Target, an archaeal homolog of the protein translation factor SUI1: MKDDDICPTCSFPKELCICDSLSADEQQILIYNSRRKWGRVVTVISFVGNFEVNLKNILTKAKKKCASGGTVRNNEVELQGDHRFKMKKFLIDLGFPEENILIQA

Starting binder, a 116-residue nanobody (VHH): QVQLVESGGGLVQPRGSLRLSCAASGFTSDVKAMSWYRQAPGKEREMVSTIFVQLDMINYSDSVKGRFTISRDNAKNTVYLHMNSLKPEDTAVYYCNAEDPGDSPWGQGTQVTVSS

Backbone model:
């Protein structure tokens, strides 16, 4: 009942994980780190719900804000490095409600 | 400050269409987001659709995806909700709302009634 029971995406216990249940009437943006080869970290921004989004536009603005490289992959925005909190602020500053951002602690 | 006036509601048959308008005044050109909400009798107000201007992003609730479309006319400072394939469960008072850096004012709403 310890660390092995934590969902890496939402940081809730796995038996209480809400990632699959968030799609109904809750529109969420998930921001989390993902590990890559050689210990590298990327920041992933995932859009949960019924979004029509220009991912290239988001990527371009995010790369400029974070001064980092990145790409669009699997309908998600990926940025090189750990930019979770900078990206949360970026989304809030452009009008996305903070209560609908789920960020990995 | 910002004032929002909804219009375009009415009585419509199932599978019918309506276009709601939200006329906004008191804005500069720096609106971040505009939303449509609705409230049916005995229910809480729920988000229908939001357009995020600078993010170039739109979201829709699951209940309206594929049937409703949100759009914005910058020249007239107006947001629209194009409602197609209407169902009785779409009956509600529809409100528009604008996100600005401090306050999100509500309009007075416009009634949409879809006959059963």
């Amino acid at each position: 009942m310890k660390d092995d029971d934590i969902c890496p995406t939402c940081s809730f216990p796995k038996e209480l994980c809400i990632c699959d249940s968030l799609s109904a009437d809750e529109q969420q943006i998930l921001i989390y780190n993902s590990r890559r080869k050689w210990g590298r970290v990327v920041t992933v921004i995932s859009f949960v719900g019924n979004f029509e989004v220009n991912l290239k536009n988001i990527l371009t603005k995010a790369k400029k804000k974070c001064a980092s490289g990145g790409t669009v992959r699997n309908n998600e925005v990926e940025l090189q490095g750990d930019h979770r909190f900078k990206m949360k602020k970026f989304l809030i500053d452009l009008g996305f409600p903070e209560e609908n951002i789920l960020i990995q602690a | 400050q910002v004032q929002l006036v909804e219009s375009g509601g009415g009585l419509v048959q199932p599978r019918g269409s309506l276009r709601l308008s939200c006329a906004a005044s008191g804005f500069t050109s720096d609106v971040k987001a505009m939303s449509w909400y609705r409230q049916a009798p005995g229910k809480e107000r729920e988000m229908v659709s939001t357009i995020f201007v600078q993010l170039d992003m739109i979201n829709y609730s699951d209940s309206v995806k594929g049937r409703f479309t949100i759009s914005r006319d910058n020249a007239k400072n107006t947001v629209y909700l194009h409602m197609n394939s209407l169902k009785p469960e779409d009956t509600a008072v529809y409100y528009c709302n604008a996100e600005d850096p401090g306050d999100s004012p509500w309009g007075q709403g416009t009634q949409v009634t879809v006959s059963s």

The site had a hydrophobic patch formed by target Phe47, Phe51, Val53, Ile58, Leu94 and Phe96, with the target's Asn50–Val53 and Gly95–Pro97 loops alongside. The nanobody met it mainly through CDR2, helped by CDR1 and the framework. Nanobody numbering is sequential rather than Kabat or IMGT, and residues belong to the nanobody unless marked as the target's.

All structures and effects described here were computed with a model, so they are plausible but untested. Each mutant was made from, and compared with, the parent, meaning the best design up to that point.

The first mutant combined Phe52Met, Met57Tyr, Asn59His and Glu99Lys, and gave a large predicted loss. The model could not place it reliably on the target. In the parent, Phe52 lay against target Gly95, Phe96 and Pro97, while Met57 reached among target Phe47, Phe51, Val53 and Phe96. Methionine gave up a flat ring at the first spot, and tyrosine may have been too bulky for the second.

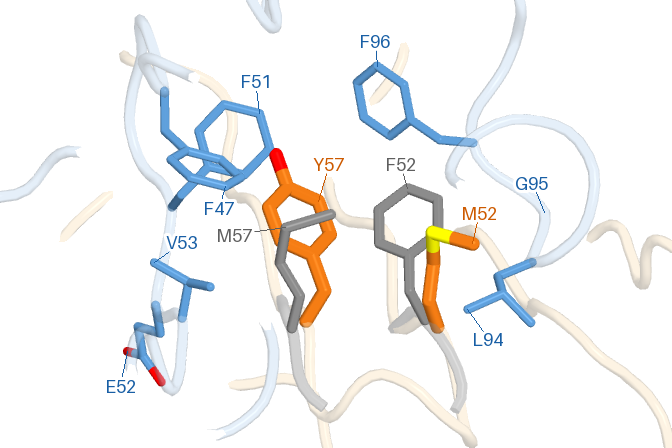
Met57Tyr and Phe52Met laid onto the parent's pose near target Phe51, Val53 and Phe96, with old side chains gray, new ones orange and target residues blue. In every panel, a dashed line is a polar contact in that particular model; the discussion ignores those that don't recur across predictions.

Leu55Val, Asp56Trp, Ile58Val and Asn59Ile together ranked far lower, with no dependable bound structure. Leu55 had touched target Ile58, Phe90, Leu91 and Leu94, which a shorter valine might not reach. Asp56 had hydrogen-bonded to target Asn54, and tryptophan put a large ring in place of that small polar group.

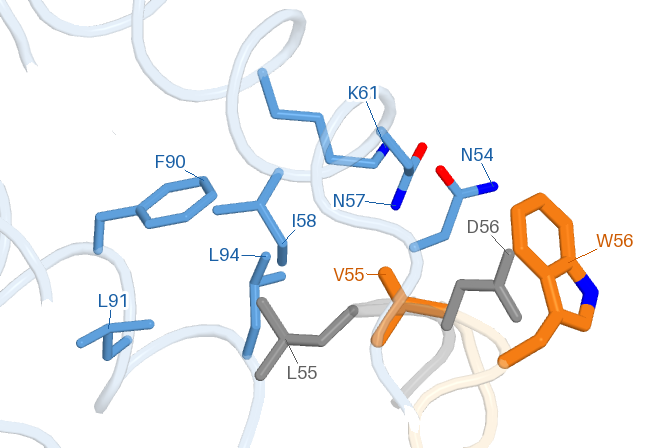
Leu55Val and Asp56Trp laid onto the parent's pose near target Asn54, Ile58 and Leu94.

With Phe52Leu, Leu55Phe, Ile58Val and Asn59His, predicted affinity decreased sharply and the binding mode became uncertain. Positions 52 and 55 stayed hydrophobic but traded shapes, removing the ring beside target Pro97 and adding one beside target Leu94. Hydrophobicity alone may not have been enough, though the other two changes could also have been responsible.

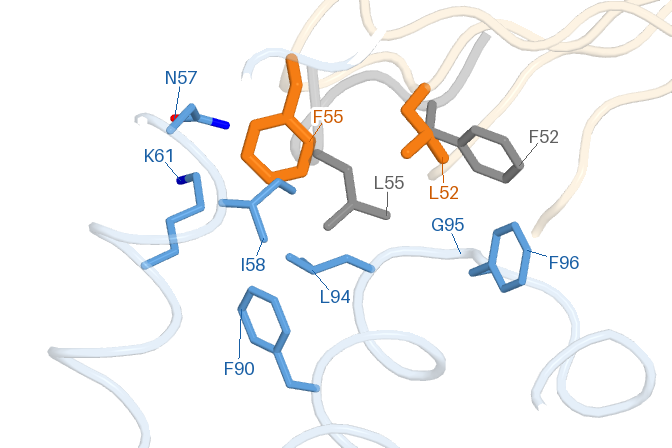
Leu55Phe and Phe52Leu laid onto the parent's pose near target Ile58, Leu94 and Phe96.

A mutant carrying Ala33Asp, Phe52Tyr and Ile58Val was much less likely to bind, by the model, which found no convincing complex. Ala33, in CDR1, had only grazed target Gly95, and aspartate may have brought a charge into a poorly solvated spot. Tyrosine preserved the ring at 52, and Ile58 had bonded to target Glu52 through its backbone, so the old contacts pointed to no clear cause.

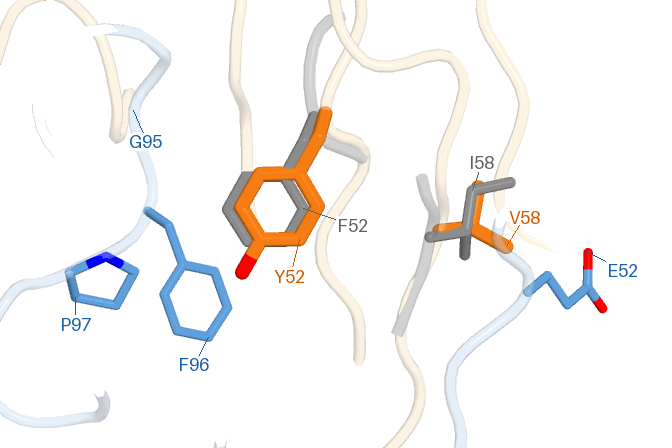
Phe52Tyr and Ile58Val laid onto the parent's pose near target Glu52 and Gly95–Pro97.

Gln54Ser, Leu55Phe and Asn59Thr produced a large predicted loss and no trustworthy placement. Gln54 had rested on target Leu94, and Asn59 on target Gln27 and Phe51. Serine and threonine may have fallen short of those surfaces, while phenylalanine may have crowded the space that leucine had filled.

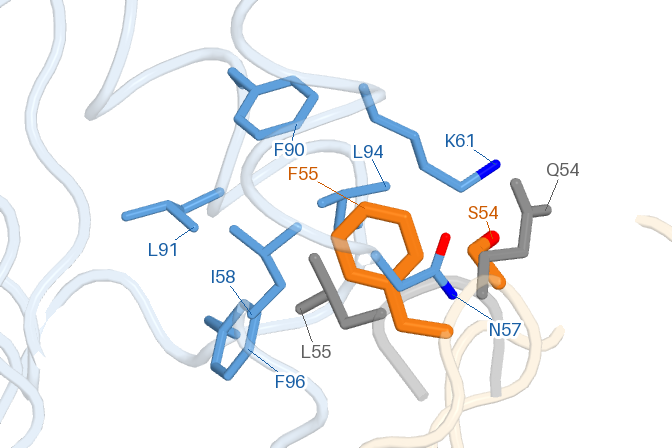
Leu55Phe and Gln54Ser near target Ile58, Lys61 and Leu94.

The combination of Lys32Arg, Phe52Arg, Leu55Met and Glu99Gln ranked far below the parent. Its position on the target was unresolved. Lys32 had hydrogen-bonded to the backbone of target Asp93, something arginine could in principle also do. Arginine at 52 seemed a harder fit, because it put a charge where a ring had covered a largely nonpolar loop.

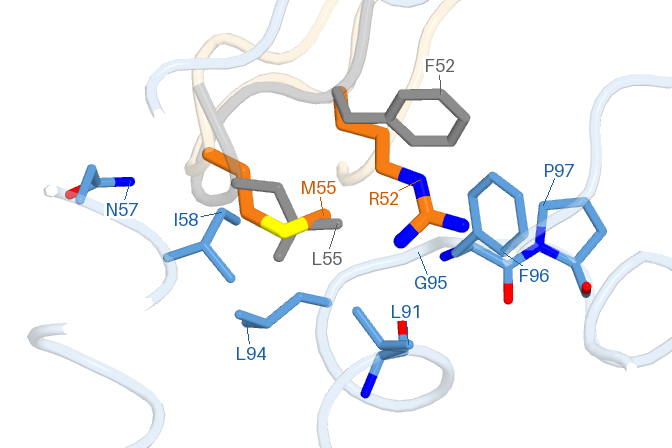
Leu55Met and Phe52Arg laid onto the parent's pose near target Leu94, Phe96 and Pro97.

Phe52Tyr, Gln54Val, Met57Val and Glu99Lys gave a predicted gain, and this mutant became the parent. Tyr52 kept the ring's contacts with target Gly95, Phe96 and Pro97. Val54 held on to target Leu94 and added target Lys61, while Val57 retained methionine's partners and picked up target Ile58. In CDR3, Lys99 settled against target Gly95, which glutamate had only brushed.

Nearby, Leu55 exchanged target Phe90 and Leu91 for target Lys61 and Phe96, and Asp56 lost its backbone hydrogen bond to target Asn54. The compact valines may have let CDR2 sit more snugly, but no change was tested alone. Phe52Tyr and Glu99Lys had both appeared in lower-ranked mutants, so their accompanying changes evidently mattered.

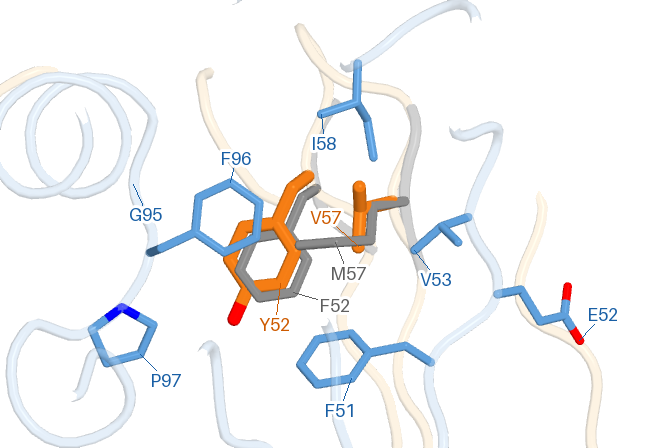
Met57Val and Phe52Tyr near target Phe51, Val53, Ile58 and Phe96.

Predicted affinity fell steeply with Val54Ala, Val57Thr and Asn59Pro, and no reliable complex emerged. Alanine offered less surface to target Lys61 and Leu94. Threonine matched valine's shape but brought a hydroxyl into the hydrophobic patch. Proline, which lacks a backbone NH, may have distorted the stretch running alongside target Asn50–Glu52.

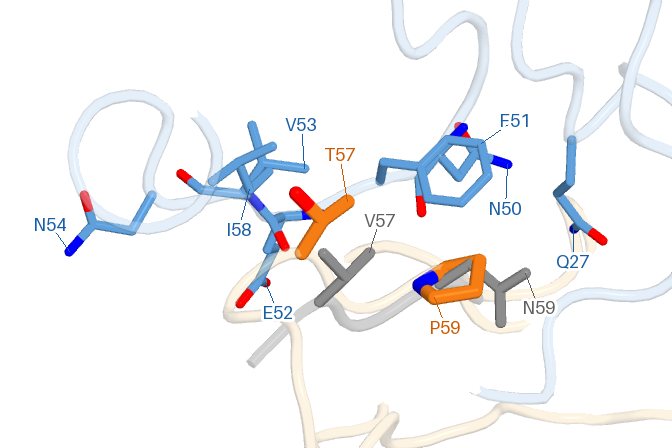
Val57Thr and Asn59Pro laid onto the parent's pose near target Gln27, Phe51 and Val53.

Asp56Ile, Ile58Thr and Asn59Ser made binding much less likely, by the model, and left the docking uncertain. Asp56 had by then only skimmed target Glu52 and Asn57, and Ile58 bonded through its backbone, so direct contacts explained little. The changes may have altered the shape of CDR2 or weakened the packing of position 59 on target Gln27 and Phe51.

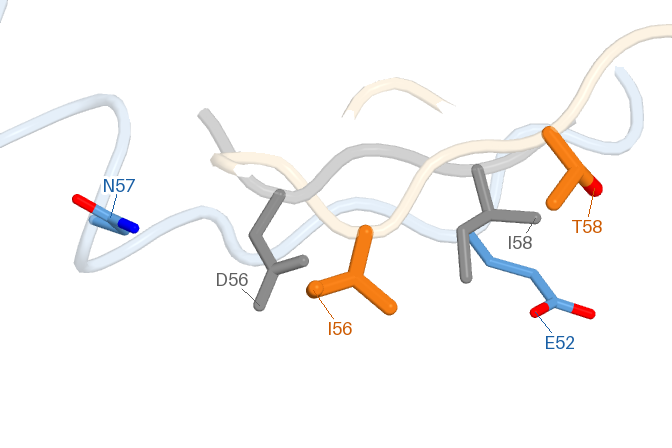
Asp56Ile and Ile58Thr near target Glu52 and Asn57.

The mutant with Leu55Tyr, Val57Phe, Ile58Met and Lys99Ser ranked far lower and had no well-defined bound position. Leu55 and Val57 had sat close together, both touching target Ile58 and Phe96. Two aromatic rings probably overfilled that shared space, and serine may also have been too short to reach target Gly95.

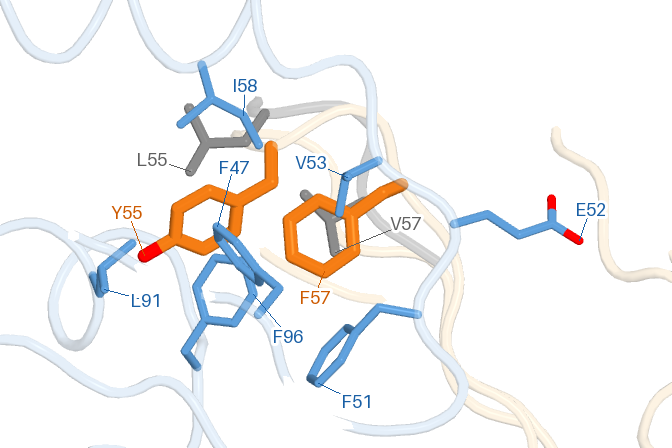
Leu55Tyr and Val57Phe laid onto the parent's pose near target Phe47, Ile58 and Phe96.

For Lys32Arg, Val57Lys, Asn59Ser and Lys99Leu, the predicted loss was large, and the model settled on no clear complex. Val57Lys was the most obvious suspect. Valine had been surrounded by nonpolar target side chains, and burying an amine there without an acidic partner would be expected to cost a great deal.

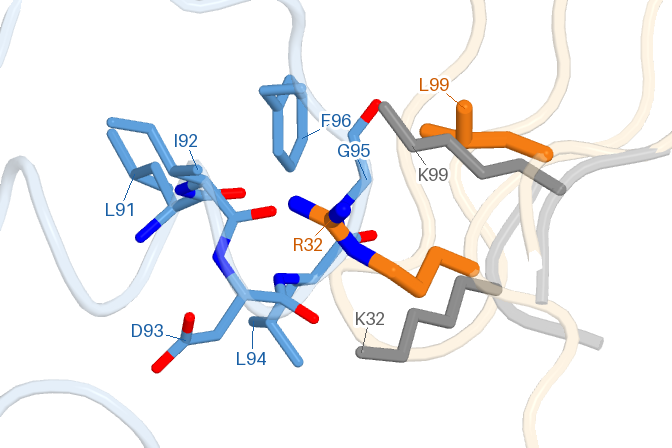
Lys32Arg and Lys99Leu laid onto the parent's pose near target Asp93, Leu94 and Gly95.

Lys32Ser, Tyr52Glu, Ile58Val and Lys99Leu lowered predicted affinity greatly, leaving the binding mode in doubt. Lys32, Tyr52 and Lys99 had all touched target Gly95, so this mutant altered that loop's partners at once. Serine offered little to pack with, and glutamate was probably a poor substitute for a ring against target Phe96 and Pro97.

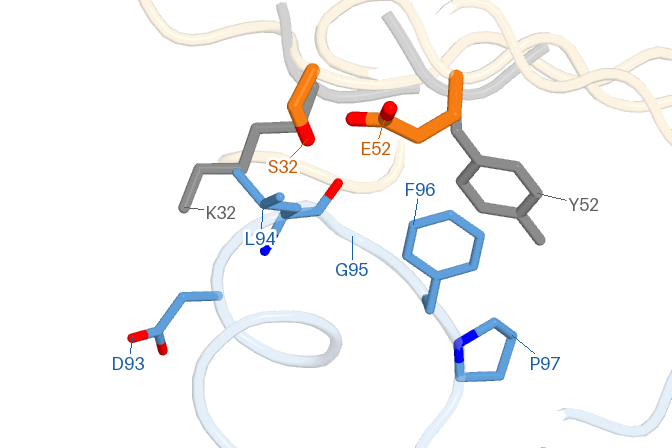
Tyr52Glu and Lys32Ser laid onto the parent's pose near target Asp93–Pro97.

With Lys32Leu, Ile58Leu and Ser104Glu, the nanobody ranked higher, and these changes were carried into the new parent. Leu32 gave up lysine's hydrogen bond and packing with target Asp93 but stayed on target Leu94 and Gly95, suggesting that nonpolar contact could suffice there. Leu58 kept the backbone hydrogen bond to target Glu52 and now packed against that residue too. Position 104, in CDR3, made no lasting contact before or after. The gain could not be assigned to any one change.

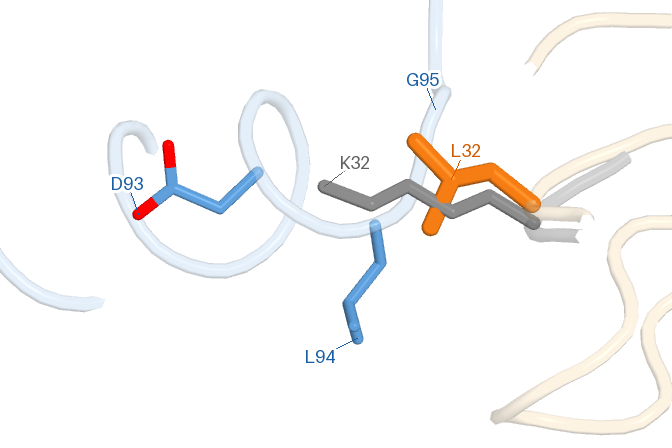
Lys32Leu near target Asp93, Leu94 and Gly95.

Leu32Ile, Tyr52Glu, Asp56Ser and Asn59Asp brought a large predicted loss, with no credible placement. The ring at 52 was again replaced by an acid. In this parent, Asn59 also hydrogen-bonded to the backbone of target Asn50. Aspartate has the same shape but no amide donor, and it may have sat badly on a face that already carried target Asp25 and Glu52.

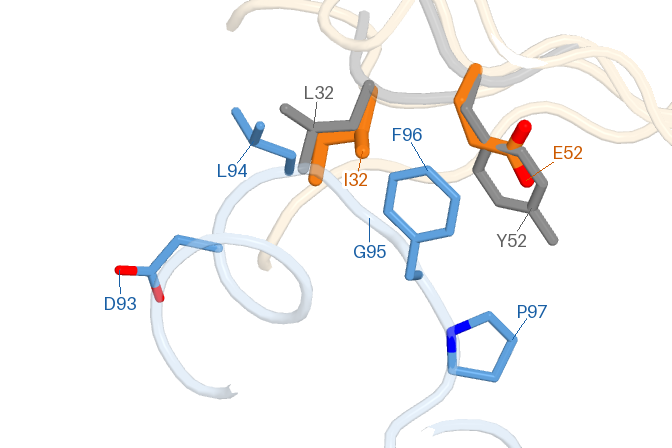
Leu32Ile and Tyr52Glu laid onto the parent's pose near target Leu94–Pro97.

The mutant carrying Leu32Lys, Val54Gln, Val57Ile and Lys99Arg was much less likely to bind, by the model. It still formed a defined complex. Lys32 touched target Asp93 without its earlier hydrogen bond, Gln54 lost target Lys61, Ile57 traded target Phe47 for target Ile58, and Arg99 only grazed target Gly95 and Pro97.

Unchanged residues were affected too. Tyr52 came away from target Pro97, and Leu55 lost both target Phe96 and its backbone hydrogen bond to target Asn57. The larger side chains may together have nudged CDR2 out of its seat.

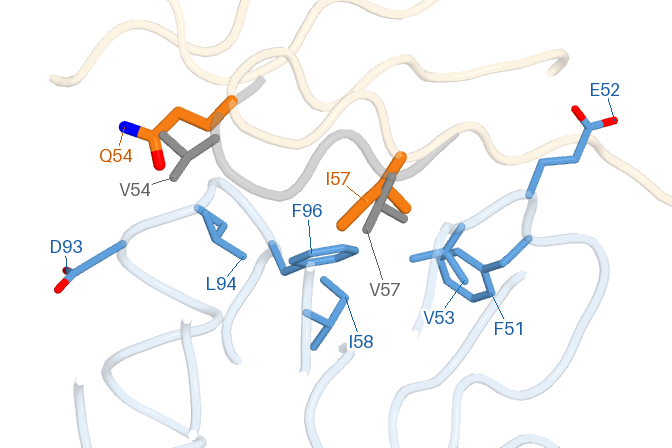
Val57Ile and Val54Gln near target Phe51, Val53, Ile58 and Leu94.

Leu32Asn, Tyr52Phe and Val54Phe ranked lower, though by a smaller margin than the other losses. Phe52 kept tyrosine's contacts. Phe54 stayed on target Lys61 and Leu94, reached target Phe90 and gained a backbone hydrogen bond to target Lys61. Asn32 lost target Gly95 and set a polar group against target Leu94, which may have outweighed those additions, although the contacts did not settle the cause.

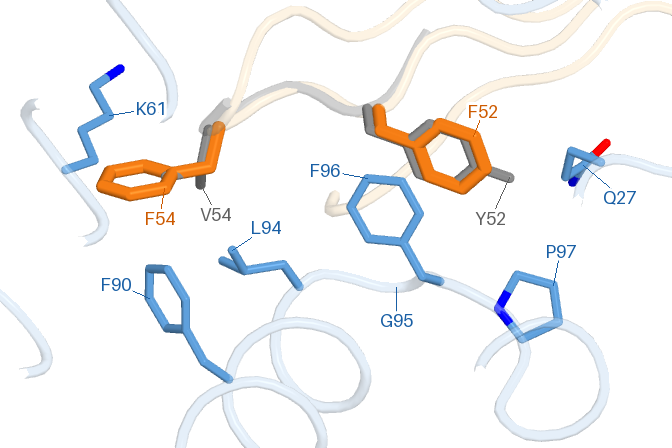
Tyr52Phe and Val54Phe near target Lys61, Phe90, Leu94 and Pro97.

Predicted affinity decreased heavily for Leu32Val, Tyr52Leu, Asp56Lys and Asn59Gln, and the model gave no firm binding mode. Leucine again removed the ring from target Gly95–Pro97, and lysine reversed the charge at 56. Glutamine kept the amide at 59, but its extra carbon may have carried that group past the backbone of target Asn50.

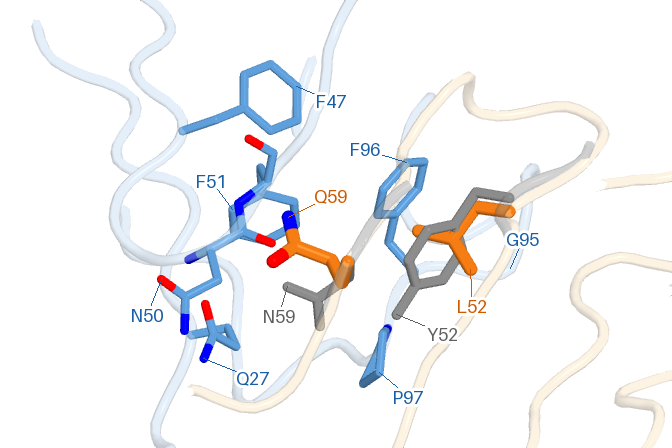
Asn59Gln and Tyr52Leu laid onto the parent's pose near target Gln27, Asn50, Phe51 and Pro97.

Tyr52Gln, Leu55Val, Val57Leu and Lys99His ranked far below the parent and could not be placed with confidence. Besides losing the ring at 52, this mutant swapped the sizes of two neighbors on target Phe96. Valine at 55 may have left a gap toward target Lys61 and Leu94, while leucine at 57 may have fitted poorly beside target Phe47.

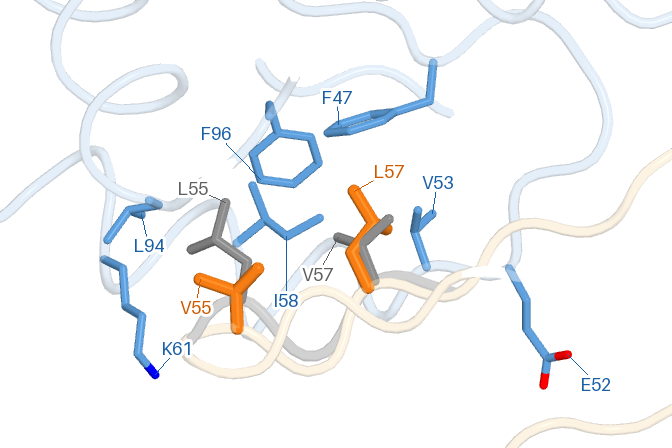
Leu55Val and Val57Leu laid onto the parent's pose near target Phe47, Lys61, Leu94 and Phe96.

The best design overall was the parent that arose from Lys32Leu, Ile58Leu and Ser104Glu, which also carried Phe52Tyr, Gln54Val, Met57Val and Glu99Lys. It ranked far higher than the starting nanobody, and its interface was modelled with confidence.

Final sequence: QVQLVESGGGLVQPRGSLRLSCAASGFTSDVLAMSWYRQAPGKEREMVSTIYVVLDVLNYSDSVKGRFTISRDNAKNTVYLHMNSLKPEDTAVYYCNAKDPGDEPWGQGTQVTVSS

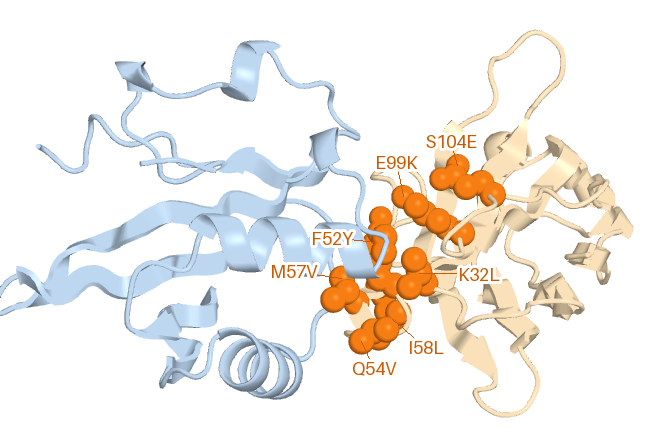
The whole final complex, with the target pale blue, the nanobody pale orange and side chains that differ from the start shown as orange spheres.

Against this target, the predictions favored a closely fitted, mostly hydrophobic CDR2, although every preference was inferred from changes made in groups. The core was an aromatic ring at 52, tyrosine or phenylalanine, on target Gly95–Pro97; leucine at 55 against target Lys61, Leu94 and Phe96; and a compact valine at 57 among target Phe47, Phe51, Val53 and Phe96. Around it, the best design had leucine at 32 and valine at 54 on target Leu94, and lysine at 99 on target Gly95.

The polar edge relied on backbone hydrogen bonds from Leu55 to target Asn57, Leu58 to target Glu52 and framework Tyr60 to target Asn50. Asn59 and framework Asp62 also bonded to target Asn50, though Asp62 sat close to the like-charged target Asp25.

The predictions argued against removing the ring at 52, putting bulky or polar side chains at 57, and using valine or threonine at 58. Every mutant that replaced Leu55, Asp56 or Asn59 ranked far lower, so those residues appeared safest left as they were.